# A three-helix minibinder on a DUF1801 domain: reading the interface change by change

Target, a DUF1801 domain-containing protein from a Gemmatimonadota bacterium: MYGSPPKTFDELIAPFDPETRETAEWLRTLILESFPHLEEGIYGGVKLANALYSVDSPNSVVLGIQPTEGLVKLFIHDPEHLGRSSFKLEGRGKHMRHIKFTAPPDERRDELVELMRIPVERRS

Starting binder, a 66-residue minibinder: DEERVERVIEALSEKFEDFFSEWFLDILIDAVSDFIEEQLDDNGLDEETVYELASEYFENVYEQLQ

A model of the two together, with the target as the first chain:
């Protein structure tokens, strides 16, 4: 099934179940409230669309939100500078890792903000 | 086998580092990592075959983004 690539965050998350949409919206709100200087862009075409957060898109991406079936991936740039974290950082890429969320991590909000702050400050 | 998976991923990264931005290449690697592991470990395909399958996917994505 081919549609048009999503152009907004609402379009990005619309195909997914309510729990996934809620988690993605929670993460988006956290990012934009914590780091209001970041620019949001929707990239990746129909199949791999992400919400990307950058200082100057696309050259300075620091965070990304990718909704998937049943979970949301939060991508975090510069994993070698993140130190030890209680979040499970996954992925095999050279420049990003991700954290999987099946629900909003309300009780770990402050810890997550401090983790995200590392790459945001390095690239700001 | 972790070493075979890592070799295939490194070959893909090297081939495509000039096709995509750093962040998008990592998105693509993430998208195919489970496929690579499954084909090598569970389905017994060799590294060259799995590399070629993933390479065709990356090339198709590149063409769609042009």
């Amino acid at each position: 099934m081919y549609g048009s690539p999503p152009k907004t965050f609402d379009e990005l998350i619309a195909p997914f179940d309510p729990e996934t949409r809620e988690t993605a919206e929670w993460l988006r709100t956290l990012i934009l409230e914590s780091f209001p200087h970041l620019e949001e862009g929707i990239y990746g075409g129909v199949k791999l669309a992400n919400a990307l957060y950058s200082v100057d898109s696309p050259n300075s991406v620091v965070l990304g939100i990718q909704p998937t079936e049943g979970l949301v991936k939060l991508f975090i740039h510069d994993p070698e500078h993140l130190g030890r974290s209680s979040f499970k950082l996954e992925g095999r890429g050279k420049h990003m890792r991700h954290i999987k969320f099946t629900a909003p991590p309300d009780e770990r909000r402050d810890e997550l903000v401090e983790l995200m702050r590392i790459p945001v400050e390095r690239r700001s | 086998d972790e070493e075979r998976v890592e070799r295939v991923i490194e070959a893909l990264s090297e081939k495509f580092e000039d096709f995509f931005s750093e962040w998008f290449l990592d998105i693509l690697i993430d998208a195919v990592s489970d496929f690579i592991e499954e084909q090598l470990d569970d389905n017994g395909l060799d590294e060259e075959t799995v590399y070629e399958l993933a390479s065709e996917y990356f090339e198709n994505v590149y063409e769609q983004l042009q």

The target offers a greasy strand surface, with L48, L52, F75 and M96 at its core and V61 nearby. Beside it runs a basic loop carrying R92, K94 and H95, and a second loop, G44 to K47, borders the other side. The binder lays helix 2 across the middle. There W23, F24, I27 and L28 face the nonpolar patch, D26 meets the K94–M96 backbone, and D30 pairs with the target's K73. Helix 1 approaches R92, and the end of helix 3 hangs near G44 and G45.

Every effect described here is read from a computed score of a modelled interface, and the structures are predictions too; nothing has been measured.

## Helix 2 and the tip of helix 3

The first variant is D26E+L65N. In the starting design, D26 touches G93, K94, H95 and M96 and its side chain hydrogen-bonds to the backbone of the last three; L65 only grazes G44 and G45. The pair is predicted to be neutral, so the working design stays as it was. E26 keeps those hydrogen bonds, while N65 gains one to Y43 and the binder shifts slightly. E2 loses its salt bridge with R92, so new polar contacts may simply be offsetting lost ones.

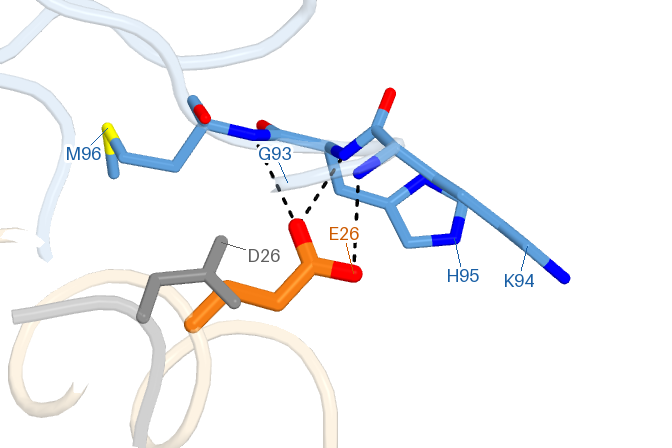
D26E beside target residues G93, K94, H95 and M96, with the old side chain in gray, the new one in orange and the target in blue. Dashes in these pictures mark polar contacts in a single prediction; the description keeps to bonds found in a majority of the models.

Next comes I9V+I27L. I9 rests against the target's R92, and I27 against F75. Computed binding goes down, and neither change is kept. The model no longer places the binder reliably, so there are no new contacts to interpret. Both changes are conservative in polarity, which suggests that side-chain shape matters at one or both positions, but the pair can't say which.

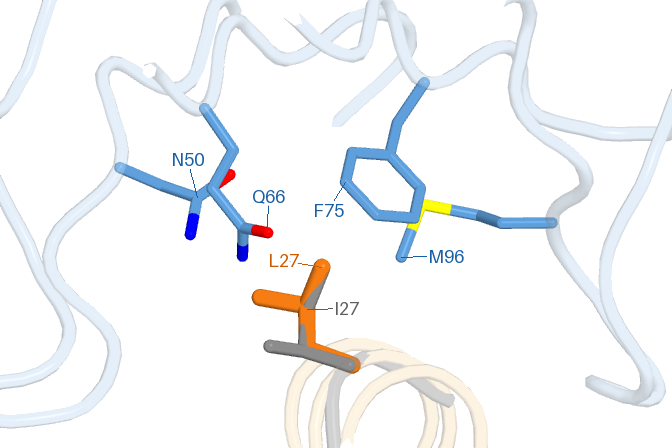
I27L near target residues N50, Q66, F75 and M96.

W23I+L65Y alters both ends of the contact surface. W23 covers L52, V61 and M96, while L65 still only skims the two glycines. The result is predicted to be neutral, and the working design is unchanged. The binder settles in a different pose: I23 now meets H77 and H95, and Y65 reaches Y43, S57 and P58, with a side-chain hydrogen bond to the S57 backbone. The tyrosine's extra contacts may compensate for the lost tryptophan, though the pair can't prove it.

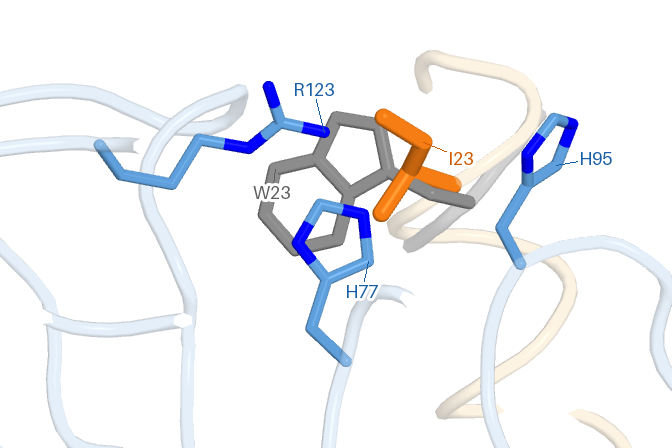
W23I near target residues H77, H95 and R123, with the old binder laid onto the new pose.

## The edge along R92 and H95

I29W is a single change on helix 2, where I29 sits against the target's R92. Computed binding goes down sharply, and I29 stays. No dependable pose remains from which to read contacts. Tryptophan is much bulkier than isoleucine, so the likely problem is room: the side chain may not fit between the helix and the basic loop.

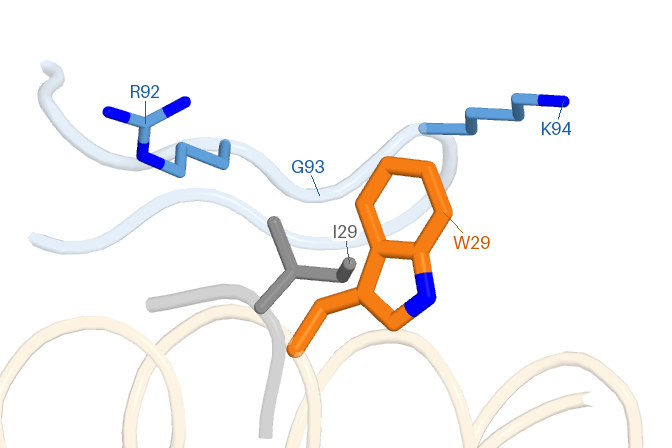
I29W facing target residues R92, G93 and K94.

E22D shortens an acidic side chain that lies against H95. This change is predicted to be beneficial, and D22 is carried forward into the working design. The contact with H95 survives, F24 now also touches Y43, and W23 gives up M96. Since the charge is the same, the shorter length is the plausible source of the gain, but these small contact differences don't fully explain it.

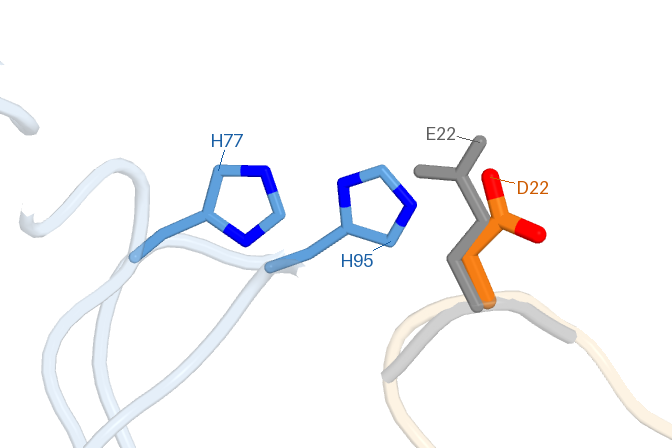
E22D beside target residues H77 and H95.

## The F75 strand and the glycine loop

I27Q tests polarity in the middle of helix 2. In the working design, I27 fills in against L48, N50 and F75. The change is predicted to be strongly deleterious and is dropped. Q27 finds a hydrogen bond to H77, but the binder shifts, and V5 and I9 both lose R92 while D22 loses H95. A polar amide is probably a poor substitute for a nonpolar side chain against L48 and F75, and one hydrogen bond doesn't make up for it.

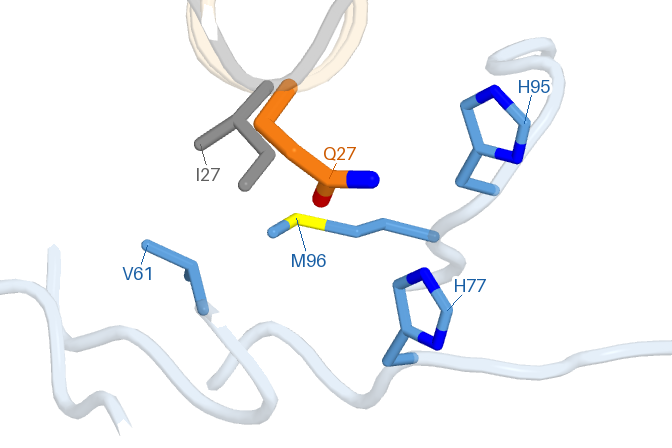
I27Q near target residues V61, H77, H95 and M96, with the old binder laid onto the new pose.

I27M+Q64E keeps position 27 nonpolar and adds a negative charge on helix 3, where Q64 just reaches K47. Computed binding goes down, and both changes are set aside. M27 touches N50, F75 and M96 but no longer L48, and A31 loses L48 as well. E64 makes only light contact with V46 and K47. Methionine's flexible chain may fill this spot less well than branched isoleucine, although the glutamate's share of the effect remains unknown.

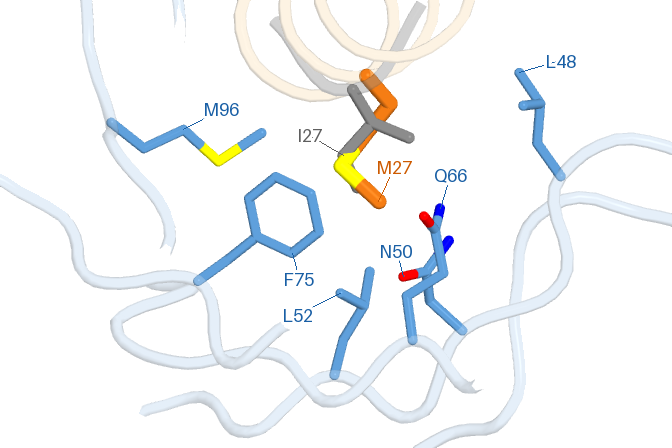
I27M near target residues L48, N50, L52, Q66, F75 and M96.

Y57N+L65F works entirely on helix 3. Y57 brushes L48, and L65 now lies against Y43 and G44. The pair is predicted to be strongly deleterious, so Y57 and L65 remain. The placement becomes unreliable, leaving no new contacts to examine. The modest contacts made by the original residues don't account for so large a loss, and neither change can be blamed alone.

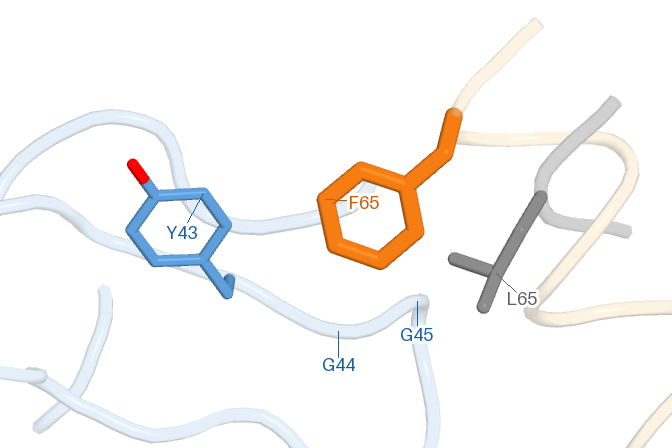
L65F near target residues Y43, G44 and G45.

F24L+Y57K trades two aromatic residues for a smaller nonpolar one and a charged one. F24 spans Y43, G44 and L48; Y57 still only brushes L48. Computed binding goes down by a large margin, and the working design holds. Again the model offers no trustworthy pose. Leucine lacks the broad ring that F24 lays over this surface, which may contribute, but the lysine arrived at the same time.

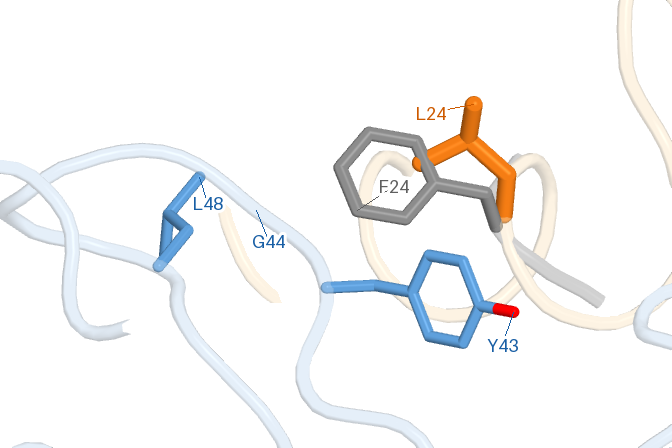
F24L near target residues Y43, G44 and L48.

## Polar positions around the basic loop

D22S+Q64R removes an acid near H95 and places a base at the end of helix 3. Before the change, D22 touches H95 and Q64 grazes K47. The combination is predicted to be neutral and isn't adopted. In a different pose, S22 has no lasting contact with the target, while R64 touches K7 and Y43 and its side chain hydrogen-bonds to the backbone of P6 and I42. The arginine's new contacts may balance what the serine gives up.

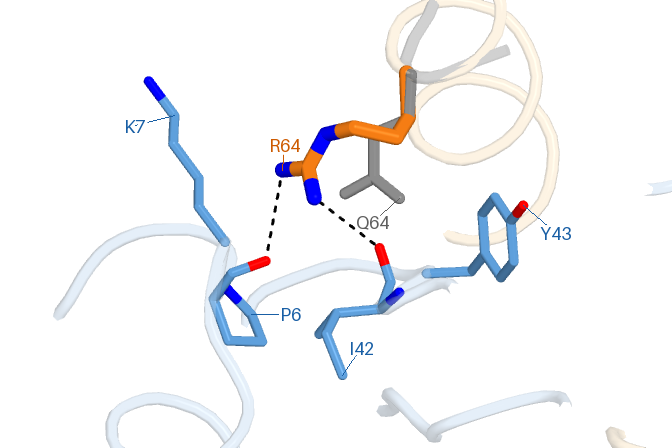
Q64R near target residues P6, K7, I42 and Y43, with the old binder laid onto the new pose.

D26E+L65M returns to the acid whose side chain hydrogen-bonds to the backbone of K94, H95 and M96, and to the leucine against Y43 and G44. The pair is predicted to be strongly deleterious, and D26 and L65 stay. No firm pose emerges. D26E was neutral alongside L65N in the starting design, so the longer acid isn't clearly at fault, and the contacts leave this drop unexplained.

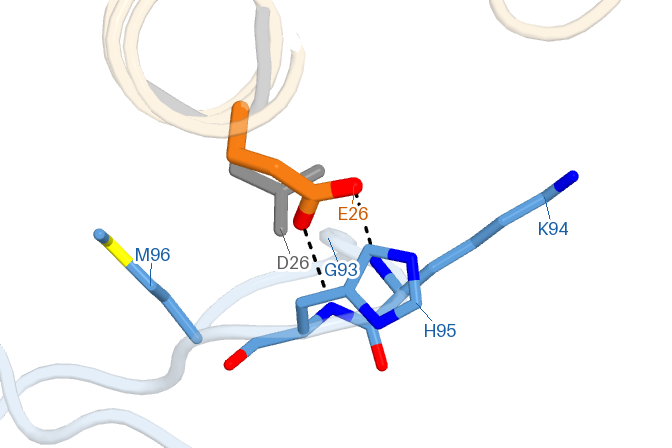
D26E near target residues G93, K94, H95 and M96.

S13E+D26S moves acidity from helix 2 to helix 1. S13 has no lasting contact with the target, while D26 touches G93 and H95 and keeps its three hydrogen bonds to the loop backbone. Computed binding goes up, and both changes join the working design. S26 retains all three hydrogen bonds and also touches M96, while E13 comes close to R92 and K94. A negative charge near those basic residues is a reasonable source of benefit, but the two changes aren't separated.

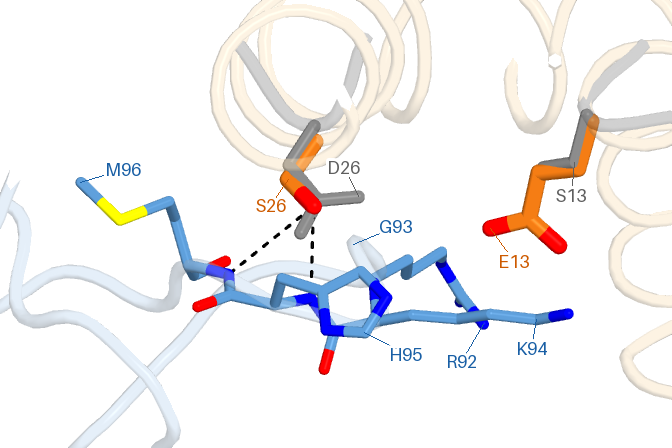
S13E and D26S near target residues R92, G93, K94, H95 and M96.

## The centre of helix 2

L28V+D30T trims two neighbouring contacts. L28 touches L48; D30 forms a salt bridge with K73, hydrogen-bonds to H98 and lies against F75. Computed binding goes down, and the originals are retained. V28 loses the target altogether, and T30 keeps only F75 as the binder shifts. Threonine has no charge to pair with K73, a likely part of the cost, though the shorter valine may add to it.

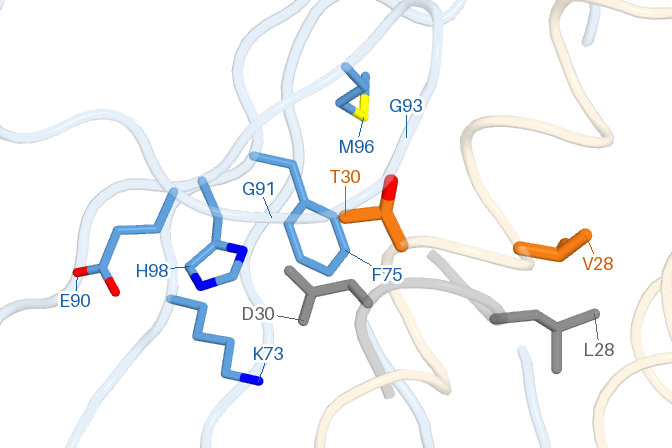
L28V and D30T near target residues K73, F75, E90, G91, G93, M96 and H98.

W23I now appears alone. In the working design, W23 spans Y43, L52, V61 and M96. The change is predicted to be strongly deleterious, and the tryptophan stays. I23 reaches only H77. As the binder shifts, F24 and I27 pick up L52, but D22 loses H95. Isoleucine is probably too small to cover the same nonpolar area. The neutral result seen earlier came with L65Y, in a different pose and on the starting design.

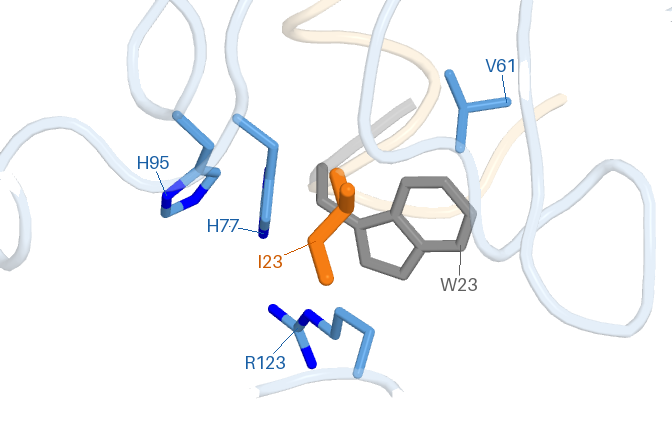
W23I near target residues V61, H77, H95 and R123, with the old binder laid onto the new pose.

W23F+F24H alters both neighbouring aromatics, W23 over Y43, L52, V61 and M96, and F24 over Y43, G44 and L48. Computed binding goes down steeply, and neither change is kept. In the new pose, F23 touches H77 and H95, and H24 touches P58 and N59, so both leave their former partners. A smaller ring at 23 and a more polar one at 24 probably suit the greasy patch less well, in proportions this variant can't settle.

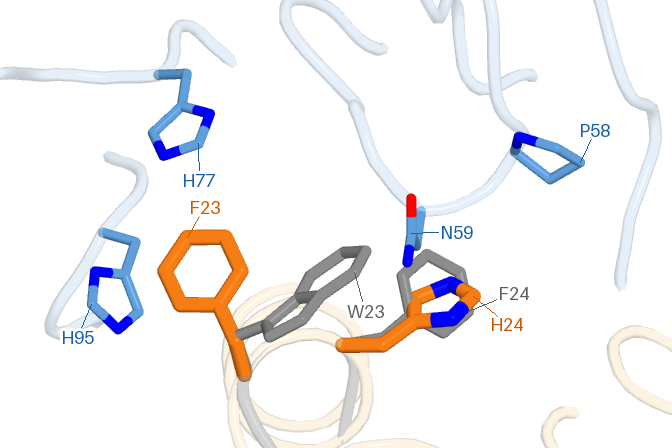
W23F and F24H near target residues P58, N59, H77 and H95, with the old binder laid onto the new pose.

F24M isolates the phenylalanine that covers Y43, G44 and L48. It is predicted to be deleterious, and F24 stays. M24 merely skims P58 and V61. W23 gains a side-chain hydrogen bond to the V61 backbone but loses L52, while V5 and D22 lose R92 and H95. Methionine is nonpolar but has no aromatic ring, so a flat, rigid side chain seems to matter here.

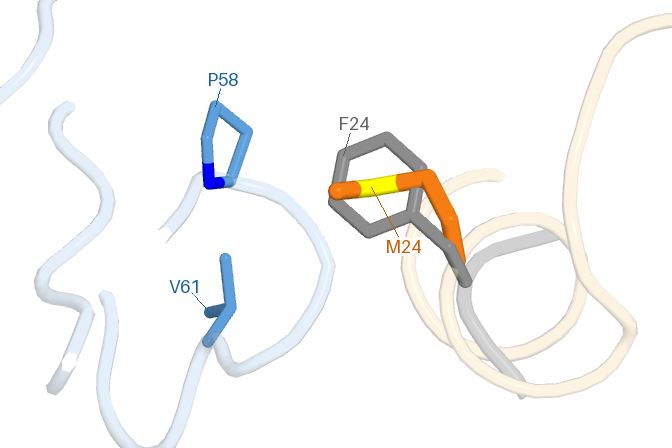
F24M near target residues P58 and V61, with the old binder laid onto the new pose.

## Helix 3 at K47 and helix 1 at R92

S55A+Q64E touches helix 3 twice. S55 has no lasting contact with the target, and Q64 only grazes V46 and K47. Computed binding goes up, and both changes enter the working design. A55 still makes no contact, but E64 now lies against G45 and V46, its side chain hydrogen-bonds to the V46 backbone, and Y57 touches K47. The glutamate's new contacts offer the likelier explanation, although alanine's contribution isn't isolated.

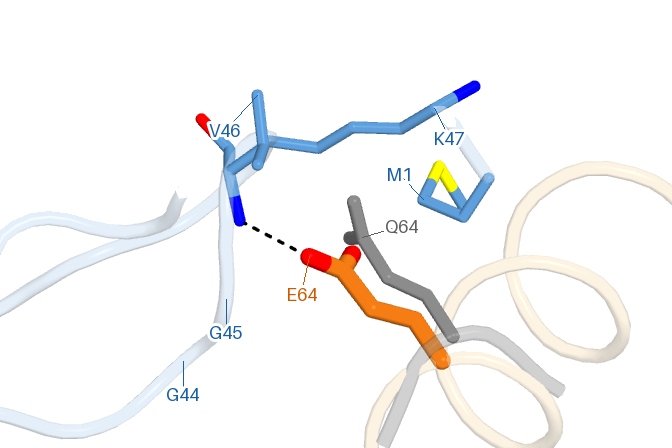
Q64E near target residues M1, G44, G45, V46 and K47.

E6M+I27M replaces an acid that grazes R92 and the isoleucine set against L48, N50 and F75. The pair is predicted to be strongly deleterious, and both originals stay. The model finds no reliable placement. Losing a negative charge near R92 may hurt, and I27M has already appeared in a weaker-scoring pair, but the two effects can't be divided.

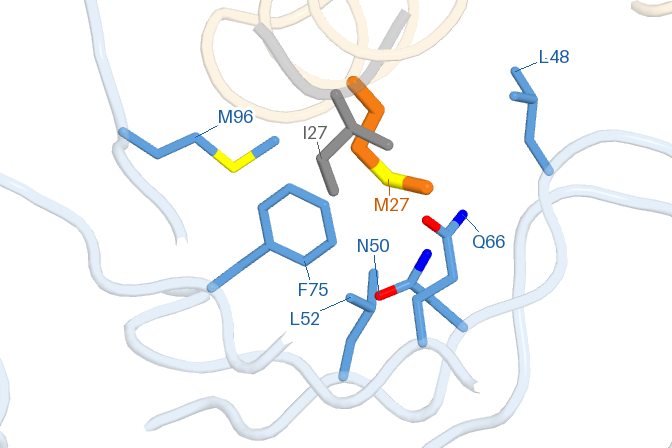
I27M near target residues L48, N50, L52, Q66, F75 and M96.

## The assembled interface

The best design is therefore the start plus E22D, S13E, D26S, S55A and Q64E, with a large predicted improvement over the starting binder: DEERVERVIEALEEKFEDFFSDWFLSILIDAVSDFIEEQLDDNGLDEETVYELAAEYFENVYEELQ

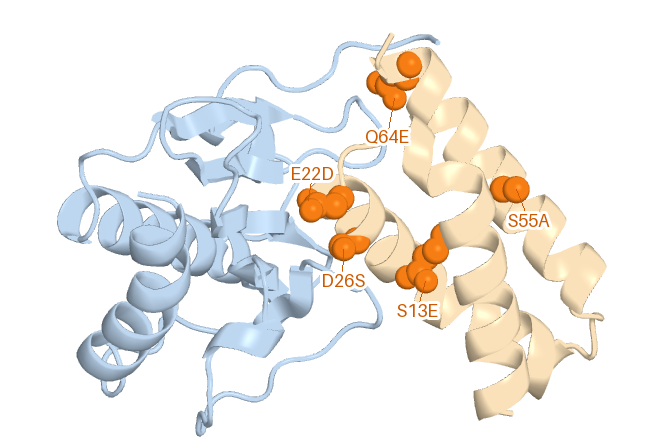
The whole final complex, with the target in pale blue, the binder in pale orange and the side chains that differ from the start as orange spheres.

## What this target asks of a binder

The predictions favor a large aromatic pair at the centre of helix 2. W23 covers Y43, L52, V61 and M96, and F24 covers Y43, G44 and L48. Alone, W23I and F24M both lose computed binding. W23I is tolerated only together with L65Y, in another pose. Position 27 wants a nonpolar side chain, most likely isoleucine: glutamine fails alone, while leucine and methionine fail only in pairs, so the case against those two is weaker.

Around this core, polar groups should match the target's basic residues and exposed backbone. A short acid at 22 beside H95 is favored over a longer one, though serine there is neutral when paired with Q64R. S26 keeps the hydrogen bonds to the K94–M96 backbone, and E13 sits near K94, but their benefit is known only jointly. D30 pairs with K73 and is best kept, with the caution that D30T was tested only beside L28V. E2 and E37 form salt bridges with R92 in the final model, but neither was varied.

On helix 3, E64 can hydrogen-bond to the V46 backbone; it helps alongside S55A, not alongside I27M. L65 is best left alone for now, since its replacements range from neutral to strongly deleterious, always in company. The clearest things to avoid are a bulky tryptophan at 29, against R92, and a polar side chain at 27, against L48 and F75.